Antibody edits against a Halocatena DUF7344 protein

The target was a DUF7344 domain-containing protein from Halocatena.

Target sequence: MTGELTIHTESLRSLPDDTAVFESIINFRRRTMIRYMGQLPPDAAVETSELARVCAAVEQDLPLHKVNHQTYRHAYQAVRQRDIPHLADENVLKRHDRDTITRGKAFPVFIELLGAMDGQLD

Starting antibody Fv, numbered sequentially along each chain: VH: EVQLQESGPGLVKPSQSLSLTCTVTGYSITGGFAWNWLRQLPGNKLEWMGYITYDGGTDYNPSLKRRISITRDTSKNQFFLQLNSVTTEDTATYYCARGAVLVGGALDYWGQGTSVTVSS VL: DIQMTQTTSSLSASLGDRVTISCRASQDIDNYLNWYQQKPDGTVKLLIYYASRLYSGVPSRFSGSGSGTDYSLTISNLDQDDIATYFCQQGFYSPFTFGGGTKLEIK

The two are predicted to dock like this:
């Protein structure tokens, strides 16, 4: 009961902040956005349209160039109106002037959570 | 800190298979990214050959699709190129490289390259 | 396949100069355009990604610009270390294709 209780308590505090954390990592678009940003340099700045095109491609299992305008527009509206605001409120991403997005202070925690969820090996 | 290193035979006979290994240190090949093979043909012609993603998905250049296979051994942190039925036109310097998935080959770390000659 | 064209295969310039290397895609590639430096020993490094984003650790005297089908790499204040061949690459259409390279020499 010595180290086990302490370790479990700290892990629970870092993960289950609230429903907002779950909504960030169970949502397919939000996971896609976090994973995409994680492949770029830590100081990279991207545009909302870039994130939207990536989300549309992954959601439809299509190459980037085969994403049609309607699919892109649907993803863009969701990304801009819901997903970026949600991730910004959780400090996972940070919005700047216009449509520029960078990593937020909480980004390392969320990318680590995604890694734990993926826990897949060949 | 991330390093990639190609290894394999430098000479292969026509009609045989070319097999190369990329050994990755400083990053787990299951941790993210796409793991690419490229080659530089005579005349500075760089060609993307294909990749295997961190979760095991593959994509190949259609020009090589019937001859190419990219696989991995996650326990050794290695990924492999196999190119079947080679000809002298496959003589090149071969590179492995790490790239971002979804941005189509922004290749941020490259191996040093290994020269392969296809000759009788 | 998308053809990437670097019309200048060789370029000669002096230390301290500013040079611009052009790259043209056969179709719109939506800024999915990368620039690489290949040193004479075969070492390759990413300089610029997504048309204009400077990769980490790359000197700020390198810059990228362009959109649609026309892209450029600019190297300011040329240094001895810039002797290399520069390649553009599109990442929008699989297969991901490269330009033919532009070799930079210092006089």
């Amino acid at each position: 009961m010595t180290g086990e209780l302490t370790i479990h308590t700290e892990s629970l505090r870092s993960l289950p902040d609230d429903t907002a954390v779950f909504e960030s990592i169970i949502n397919f678009r939000r996971r896609t956005m976090i994973r995409y940003m994680g492949q770029l340099p830590p100081d990279a700045a991207v545009e909302t349209s870039e994130l939207a095109r990536v989300c549309a491609a992954v959601e439809q299992d299509l190459p980037l160039h085969k994403v049609n305008h309607q699919t892109y527009r649907h993803a863009y509206q969701a990304v801009r109106q819901r997903d970026i605001p949600h991730l910004a409120d959780e400090n996972v991403l940070k919005r700047h002037d216009r449509d520029t997005i960078t990593r937020g202070k909480a980004f390392p925690v969320f990318i680590e959570l995604l890694g734990a969820m993926d826990g897949q090996l060949d | 800190e991330v390093q990639l290193q190609e290894s394999g035979p430098g000479l292969v006979k026509p009609s045989q298979s070319l097999s190369l290994t990329c050994t990755v240190t400083g990053y787990s090949i299951t941790g993210g990214f796409a793991w690419n093979w490229l080659r530089q043909l005579p005349g500075n012609k760089l060609e993307w050959m294909g990749y295997i993603t961190y979760d095991g998905g593959t994509d190949y250049n259609p020009s090589l699709k019937r001859r190419i296979s990219i696989t991995r051994d996650t326990s050794k942190n290695q990924f492999f190129l196999q190119l079947n039925s080679v000809t002298t036109e496959d003589t090149a310097t071969y590179y492995c490289a790490r790239g971002a998935v979804l941005v189509g080959g922004a290749l941020d770390y490259w191996g040093q390259g290994t020269s392969v000659t296809v000759s009788s | 396949d998308i053809q990437m064209t670097q019309t200048t295969s060789s370029l000669s310039a002096s230390l301290g100069d500013r040079v611009t290397i052009s790259c043209r895609a056969s179709q719109d590639i939506d800024n999915y355009l990368n620039w690489y430096q290949q040193k004479p020993d075969g070492t390759v490094k990413l300089l610029i990604y997504y048309a204009s984003r400077l990769y980490s650790g790359v000197p700020s005297r390198f810059s990228g610009s362009g959109s649609g089908t026309d892209y450029s790499l600019t190297i300011s204040n040329l240094d001895q270390d810039d002797i290399a061949t520069y390649f553009c690459q599109q990442g929008f259409y699989s297969p991901f294709t490269f330009g033919g390279g532009t070799k930079l020499e210092i006089k």

Every structure and outcome here came from computational prediction, with no experimental confirmation.

Following heavy-chain G99L + light-chain Y49H + Y50G, the antibody was predicted to bind far less tightly than the starting design. The tyrosines had rested against target P41 and E50, while the glycine had grazed target Q39. The mutant could not be placed reliably, so its new contacts were unknown.

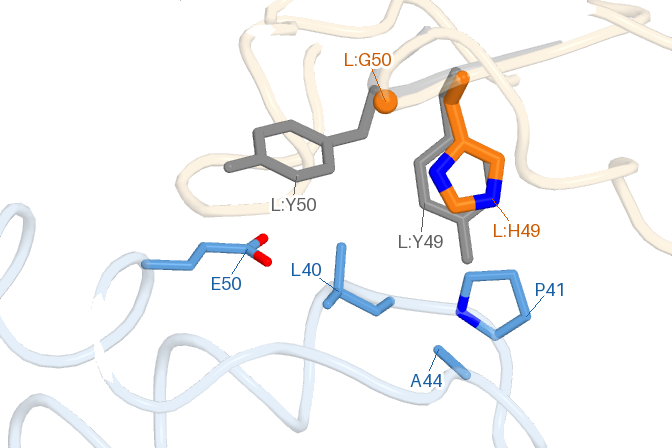
Light-chain Y49H + Y50G overlaid on the earlier pose near target L40, P41 and E50, with old side chains gray, new ones orange and target residues blue. Each close-up shows one of several predicted models, with close polar atoms joined by dashes; the description keeps to bonds found in a majority of the models.

The light-chain G91Y + F92R mutant's predicted binding fell far below the starting design's. In CDR-L3, G91 had made no steady contact, but F92 had touched target L64 and H65. No dependable pose emerged. Crowding from the tyrosine or a charge beside the leucine could have been responsible.

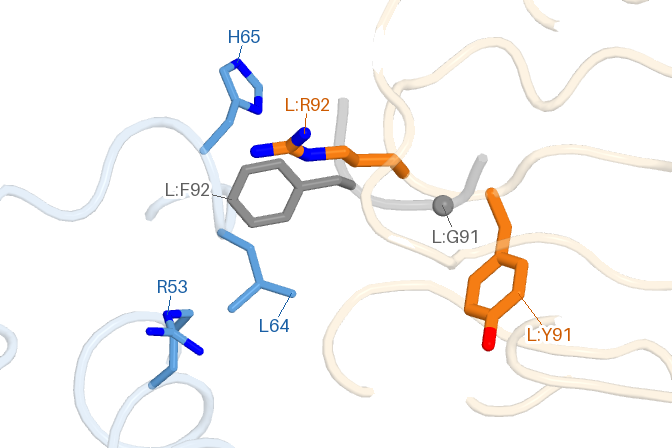
Light-chain G91Y + F92R near target R53, L64 and H65.

For heavy-chain G32Y + A106R + light-chain Y49R, the predicted call was stronger binding. Both heavy-chain positions had lacked steady contacts. Now Y32 in CDR-H1 lay against target R35 and Q39, while R106 in CDR-H3 touched target L40 and hydrogen-bonded to Y36. Light-chain R49, a framework residue, traded target P41 for L40, a hydrogen bond to the A45 backbone and a salt bridge with E50. Arginine's greasy stem and charged tip plausibly suited this mixed surface. All three edits were kept, making this the best design so far.

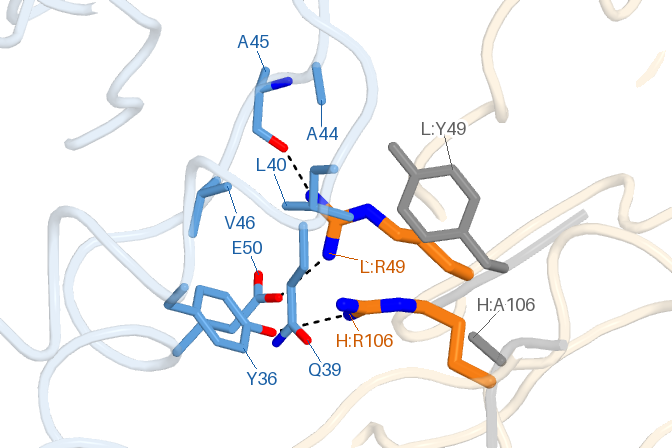
Light-chain Y49R + heavy-chain A106R near target Y36, L40, A45 and E50.

Carrying heavy-chain F33P + light-chain Y32E + Y50G, the antibody was expected to do far worse than the best design so far. These edits removed aromatic rings from target Q39, from R53 and L64, and from E50, respectively. The prediction settled on no clear arrangement, perhaps because so much contact surface vanished together.

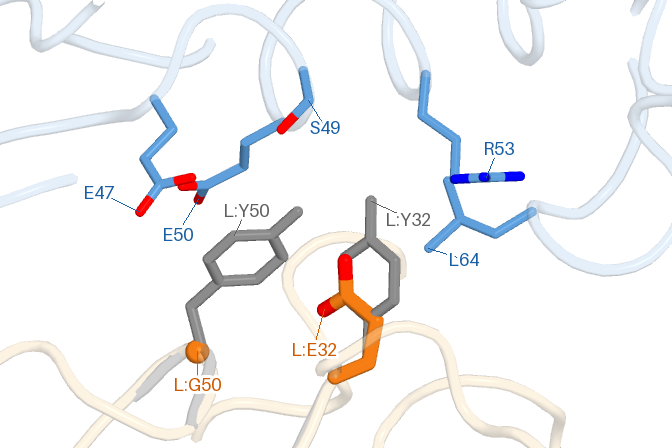
Light-chain Y32E + Y50G overlaid on the earlier pose near target E50, R53 and L64.

Following heavy-chain Y32E + light-chain Y32L, predicted binding weakened sharply. The glutamate only brushed target Q39 and left R35, despite their opposite charges. The leucine kept target L64 but lost R53. Both tyrosines had lain against arginines, which pair well with flat rings, and neither replacement reproduced that.

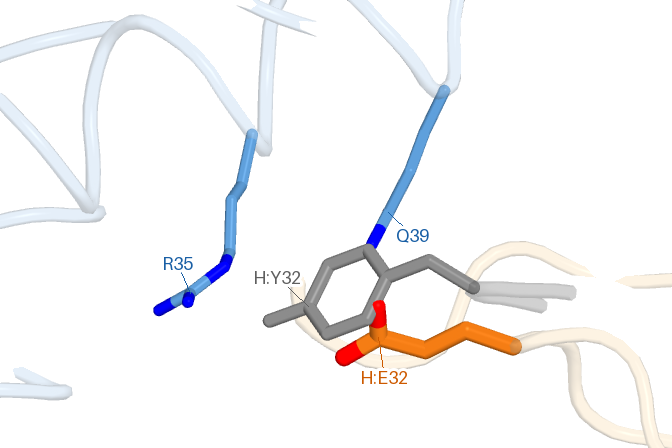
Heavy-chain Y32E near target R35 and Q39.

The heavy-chain Y32D + V101Y + light-chain S56R mutant greatly underperformed the best design so far in predicted binding. It gave up the ring beside target R35, enlarged a residue whose backbone bonded to target Q39, and replaced a serine that touched target P41 and hydrogen-bonded to D43. Arginine might have paired with that aspartate, but no trustworthy pose supported the idea.

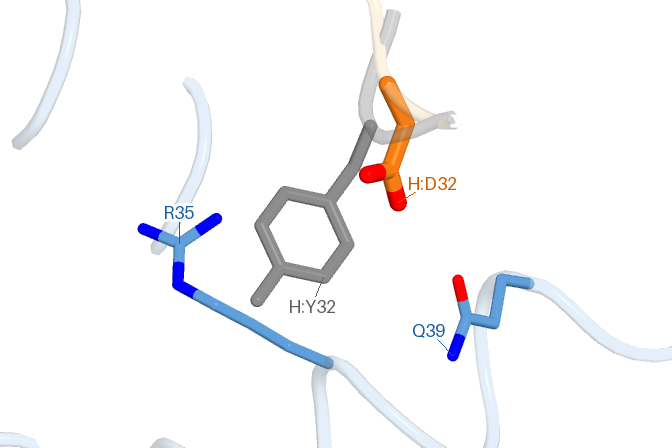
Heavy-chain Y32D overlaid on the earlier pose near target R35 and Q39.

With heavy-chain Y32W + F33Y + light-chain S56D, the prediction was reduced binding. The new rings kept the old partners, target R35 and Q39. Light-chain D56 still touched target P41, but put a negative charge beside D43 where serine had made a hydrogen bond. Repulsion was a plausible cause, though the ring changes could also have contributed.

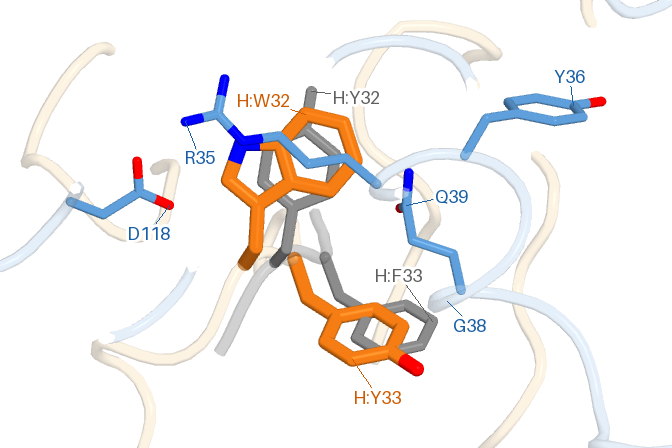
Heavy-chain Y32W + F33Y near target R35, Y36 and Q39.

A mutant carrying heavy-chain Y32T + V101H + light-chain D30W was predicted to trail the best design so far by a wide margin. It altered two heavy-chain residues that met target Q39 and removed the light-chain salt bridge to target R53. With its placement uncertain, the loss could not be traced to one edit.

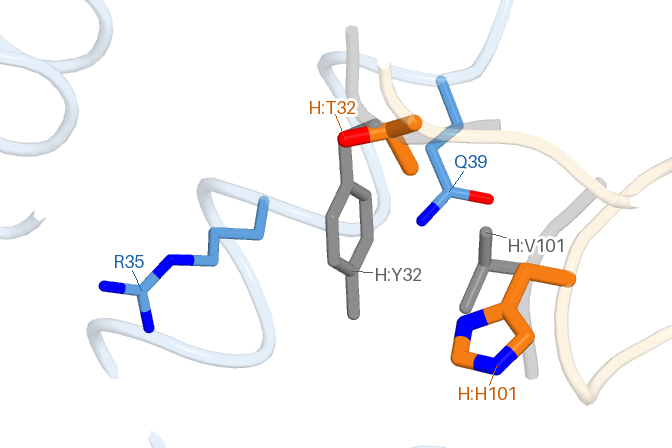
Heavy-chain Y32T + V101H near target R35 and Q39.

Following light-chain D30Y + F92P, the antibody was predicted to bind more tightly. In CDR-L1, Y30 exchanged the salt bridge for contact with both target R53 and H65. P92 still touched target L64 and made a backbone hydrogen bond to H65. Nearby, light-chain Y32 gained target V54 and a hydrogen bond to the E50 backbone. The new ring and compact proline may have let these loops fit more closely. Both edits entered the best design so far.

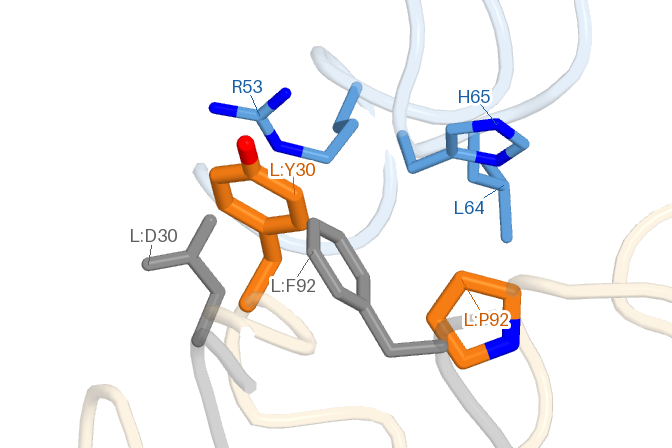
Light-chain D30Y + F92P near target R53, L64 and H65.

The heavy-chain R106I + light-chain Y32V mutant's computed binding was far poorer than that of the best design so far. The arginine had leaned on target L40, and the tyrosine had spanned target E50, R53, V54 and L64. The complex was too uncertain to read, but these shorter side chains probably lacked the same reach.

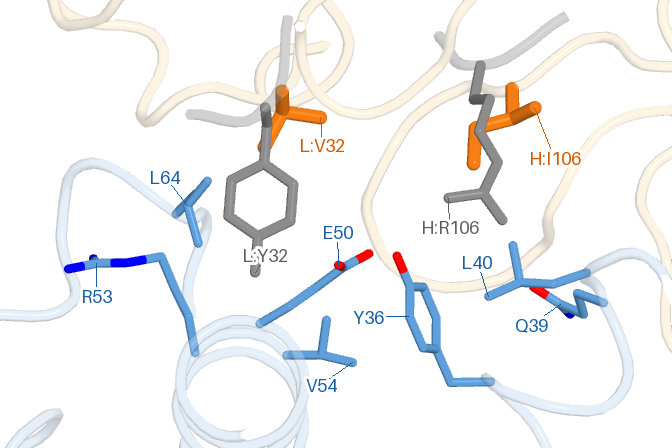
Heavy-chain R106I + light-chain Y32V near target L40, E50, R53, V54 and L64.

For heavy-chain Y32G + light-chain P92I, the forecast was a large loss of binding. Glycine removed the ring against target R35 and Q39, while isoleucine loosened the backbone constraint beside target L64 and H65. Either could have mattered, and no convincing pose separated them.

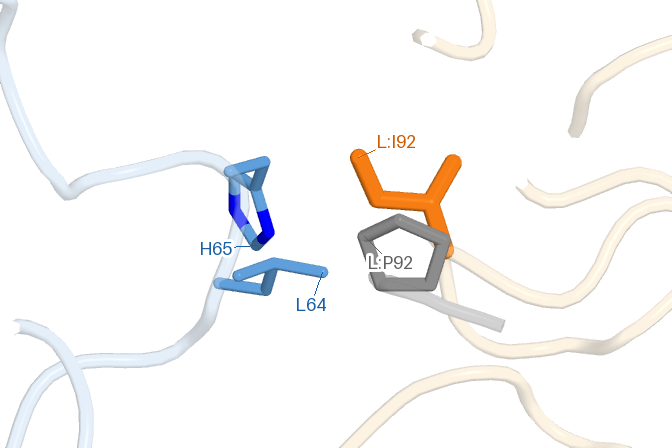
Light-chain P92I near target L64 and H65.

Carrying light-chain R49Y + P92F, two returns to starting residues, the antibody fell far short of the best design so far in predicted binding. Y49 touched target L40 and P41 but lost the bonds to A45 and E50, which light-chain R53 took over. F92 met target L64 and H65 without proline's backbone hydrogen bond. The pose shifted, and light-chain Y30 lost target R53 and H65.

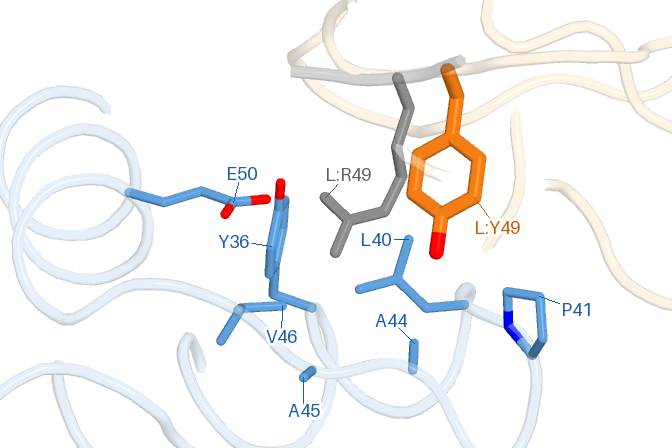
Light-chain R49Y near target L40, P41, A45 and E50.

Following heavy-chain Y32F + light-chain R49Y, binding was expected to be much weaker. Phenylalanine kept target R35 and Q39. Y49 again surrendered target A45 and E50 to light-chain R53, while light-chain Y32 lost target R53 and its bond to the E50 backbone. Two large drops sharing R49Y suggested that the arginine mattered, although neither isolated it.

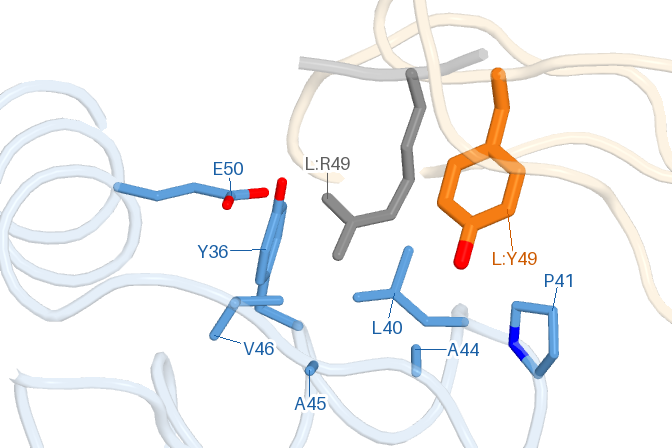
Light-chain R49Y near target L40, A45, V46 and E50.

The light-chain Y30F + R49G mutant's modelled binding underperformed the best design so far. F30 retained target R53 and H65 and added L64. G49 made no steady contact, and heavy-chain R106 lost target L40, which pointed to the missing arginine as the likelier cause. The contacts did not explain why this drop was smaller than those involving R49Y.

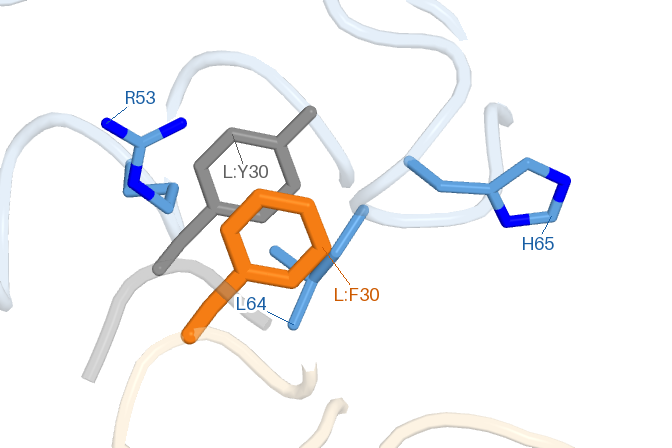
Light-chain Y30F near target R53, L64 and H65.

With light-chain Y30V + R49V + Y55I, the predicted call was far weaker binding. Short, branched side chains replaced the ring at target R53 and H65, the salt bridge to target E50, and the CDR-L2 ring against target P41. Lost reach may have mattered, but the model found no reliable fit.

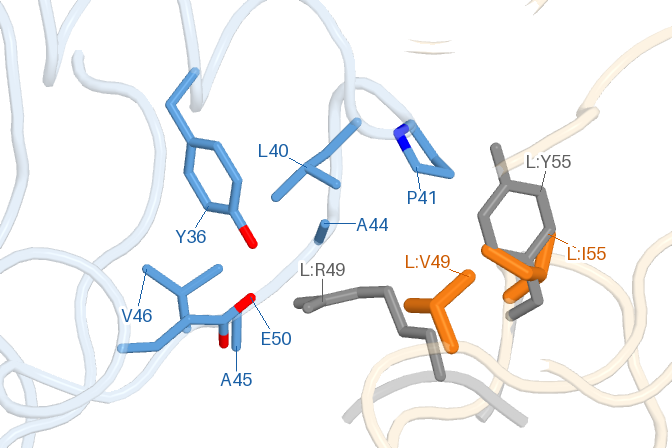
Light-chain R49V + Y55I near target L40, P41, A45 and E50.

The antibody carrying heavy-chain F33G + light-chain S56M was predicted to bind far worse than the best design so far. The phenylalanine had rested against target Q39 and the serine against target P41. Glycine may have left a gap and methionine may have crowded its site, though the pose remained unresolved.

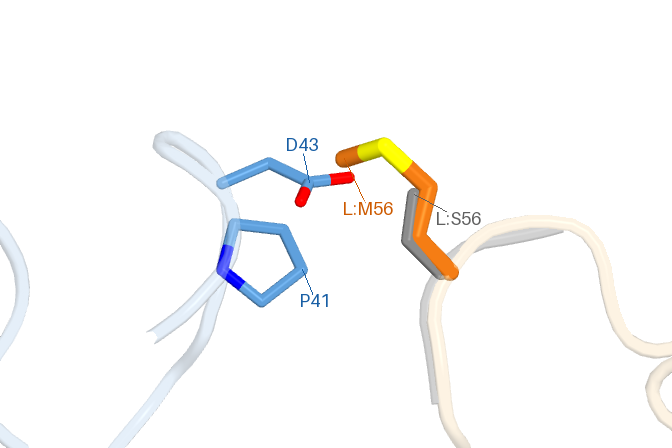
Light-chain S56M overlaid on the earlier pose near target P41 and D43.

Following heavy-chain V103G + light-chain Y93S, predicted binding tightened, and both edits were kept. The valine had pressed against target Y36 and L64, and the tyrosine against target H65. Their replacements only skimmed the surface. However, heavy-chain L102 lost target V54 while gaining R35 and a backbone hydrogen bond to Q39, and light-chain I2 reached target H65. Trimming these side chains may have let their neighbors settle closer.

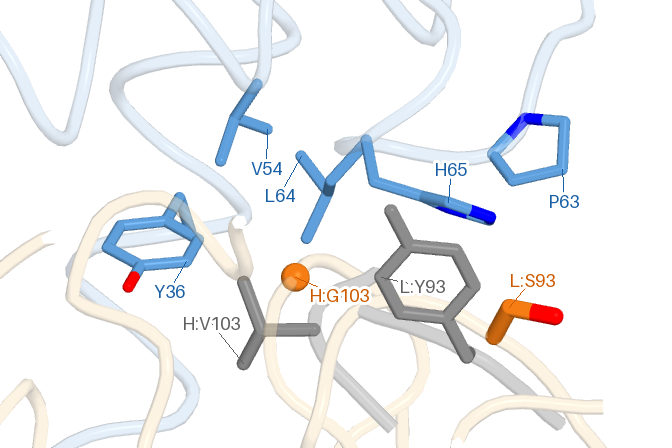
Heavy-chain V103G + light-chain Y93S near target Y36, V54, P63, L64 and H65.

That mutant was the best overall, with a confidently modelled interface and far better predicted binding than the start. It carried heavy-chain G32Y + V103G + A106R and light-chain D30Y + Y49R + F92P + Y93S.

Final sequence: VH: EVQLQESGPGLVKPSQSLSLTCTVTGYSITGYFAWNWLRQLPGNKLEWMGYITYDGGTDYNPSLKRRISITRDTSKNQFFLQLNSVTTEDTATYYCARGAVLGGGRLDYWGQGTSVTVSS VL: DIQMTQTTSSLSASLGDRVTISCRASQDIYNYLNWYQQKPDGTVKLLIRYASRLYSGVPSRFSGSGSGTDYSLTISNLDQDDIATYFCQQGPSSPFTFGGGTKLEIK

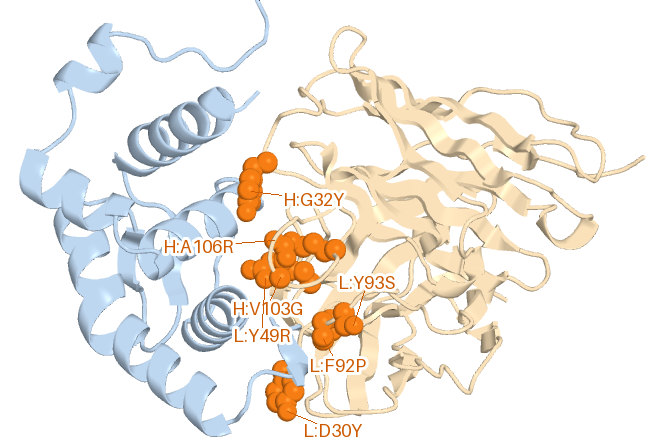
The final complex, with the target pale blue, the antibody pale orange and side chains that differ from the start as orange spheres.

The predictions favored aromatic rings at heavy-chain 32 and 33 against target R35 and Q39, with backbone hydrogen bonds to Q39 from heavy-chain V101 and L102. They favored long arginines at heavy-chain 106 and light-chain 49 around target L40, the latter also reaching A45 and E50. Light-chain tyrosines at 30, 32, 50 and 55 covered target H65, R53, E50 and P41. Compact residues suited heavy-chain 103 and light-chain 92 and 93 near target L64 and H65, as did serine at light-chain 56 beside target D43.

The predictions argued against removing those rings or arginines, or placing an acid next to target D43. Because every mutant combined edits, these preferences were best supported in combination.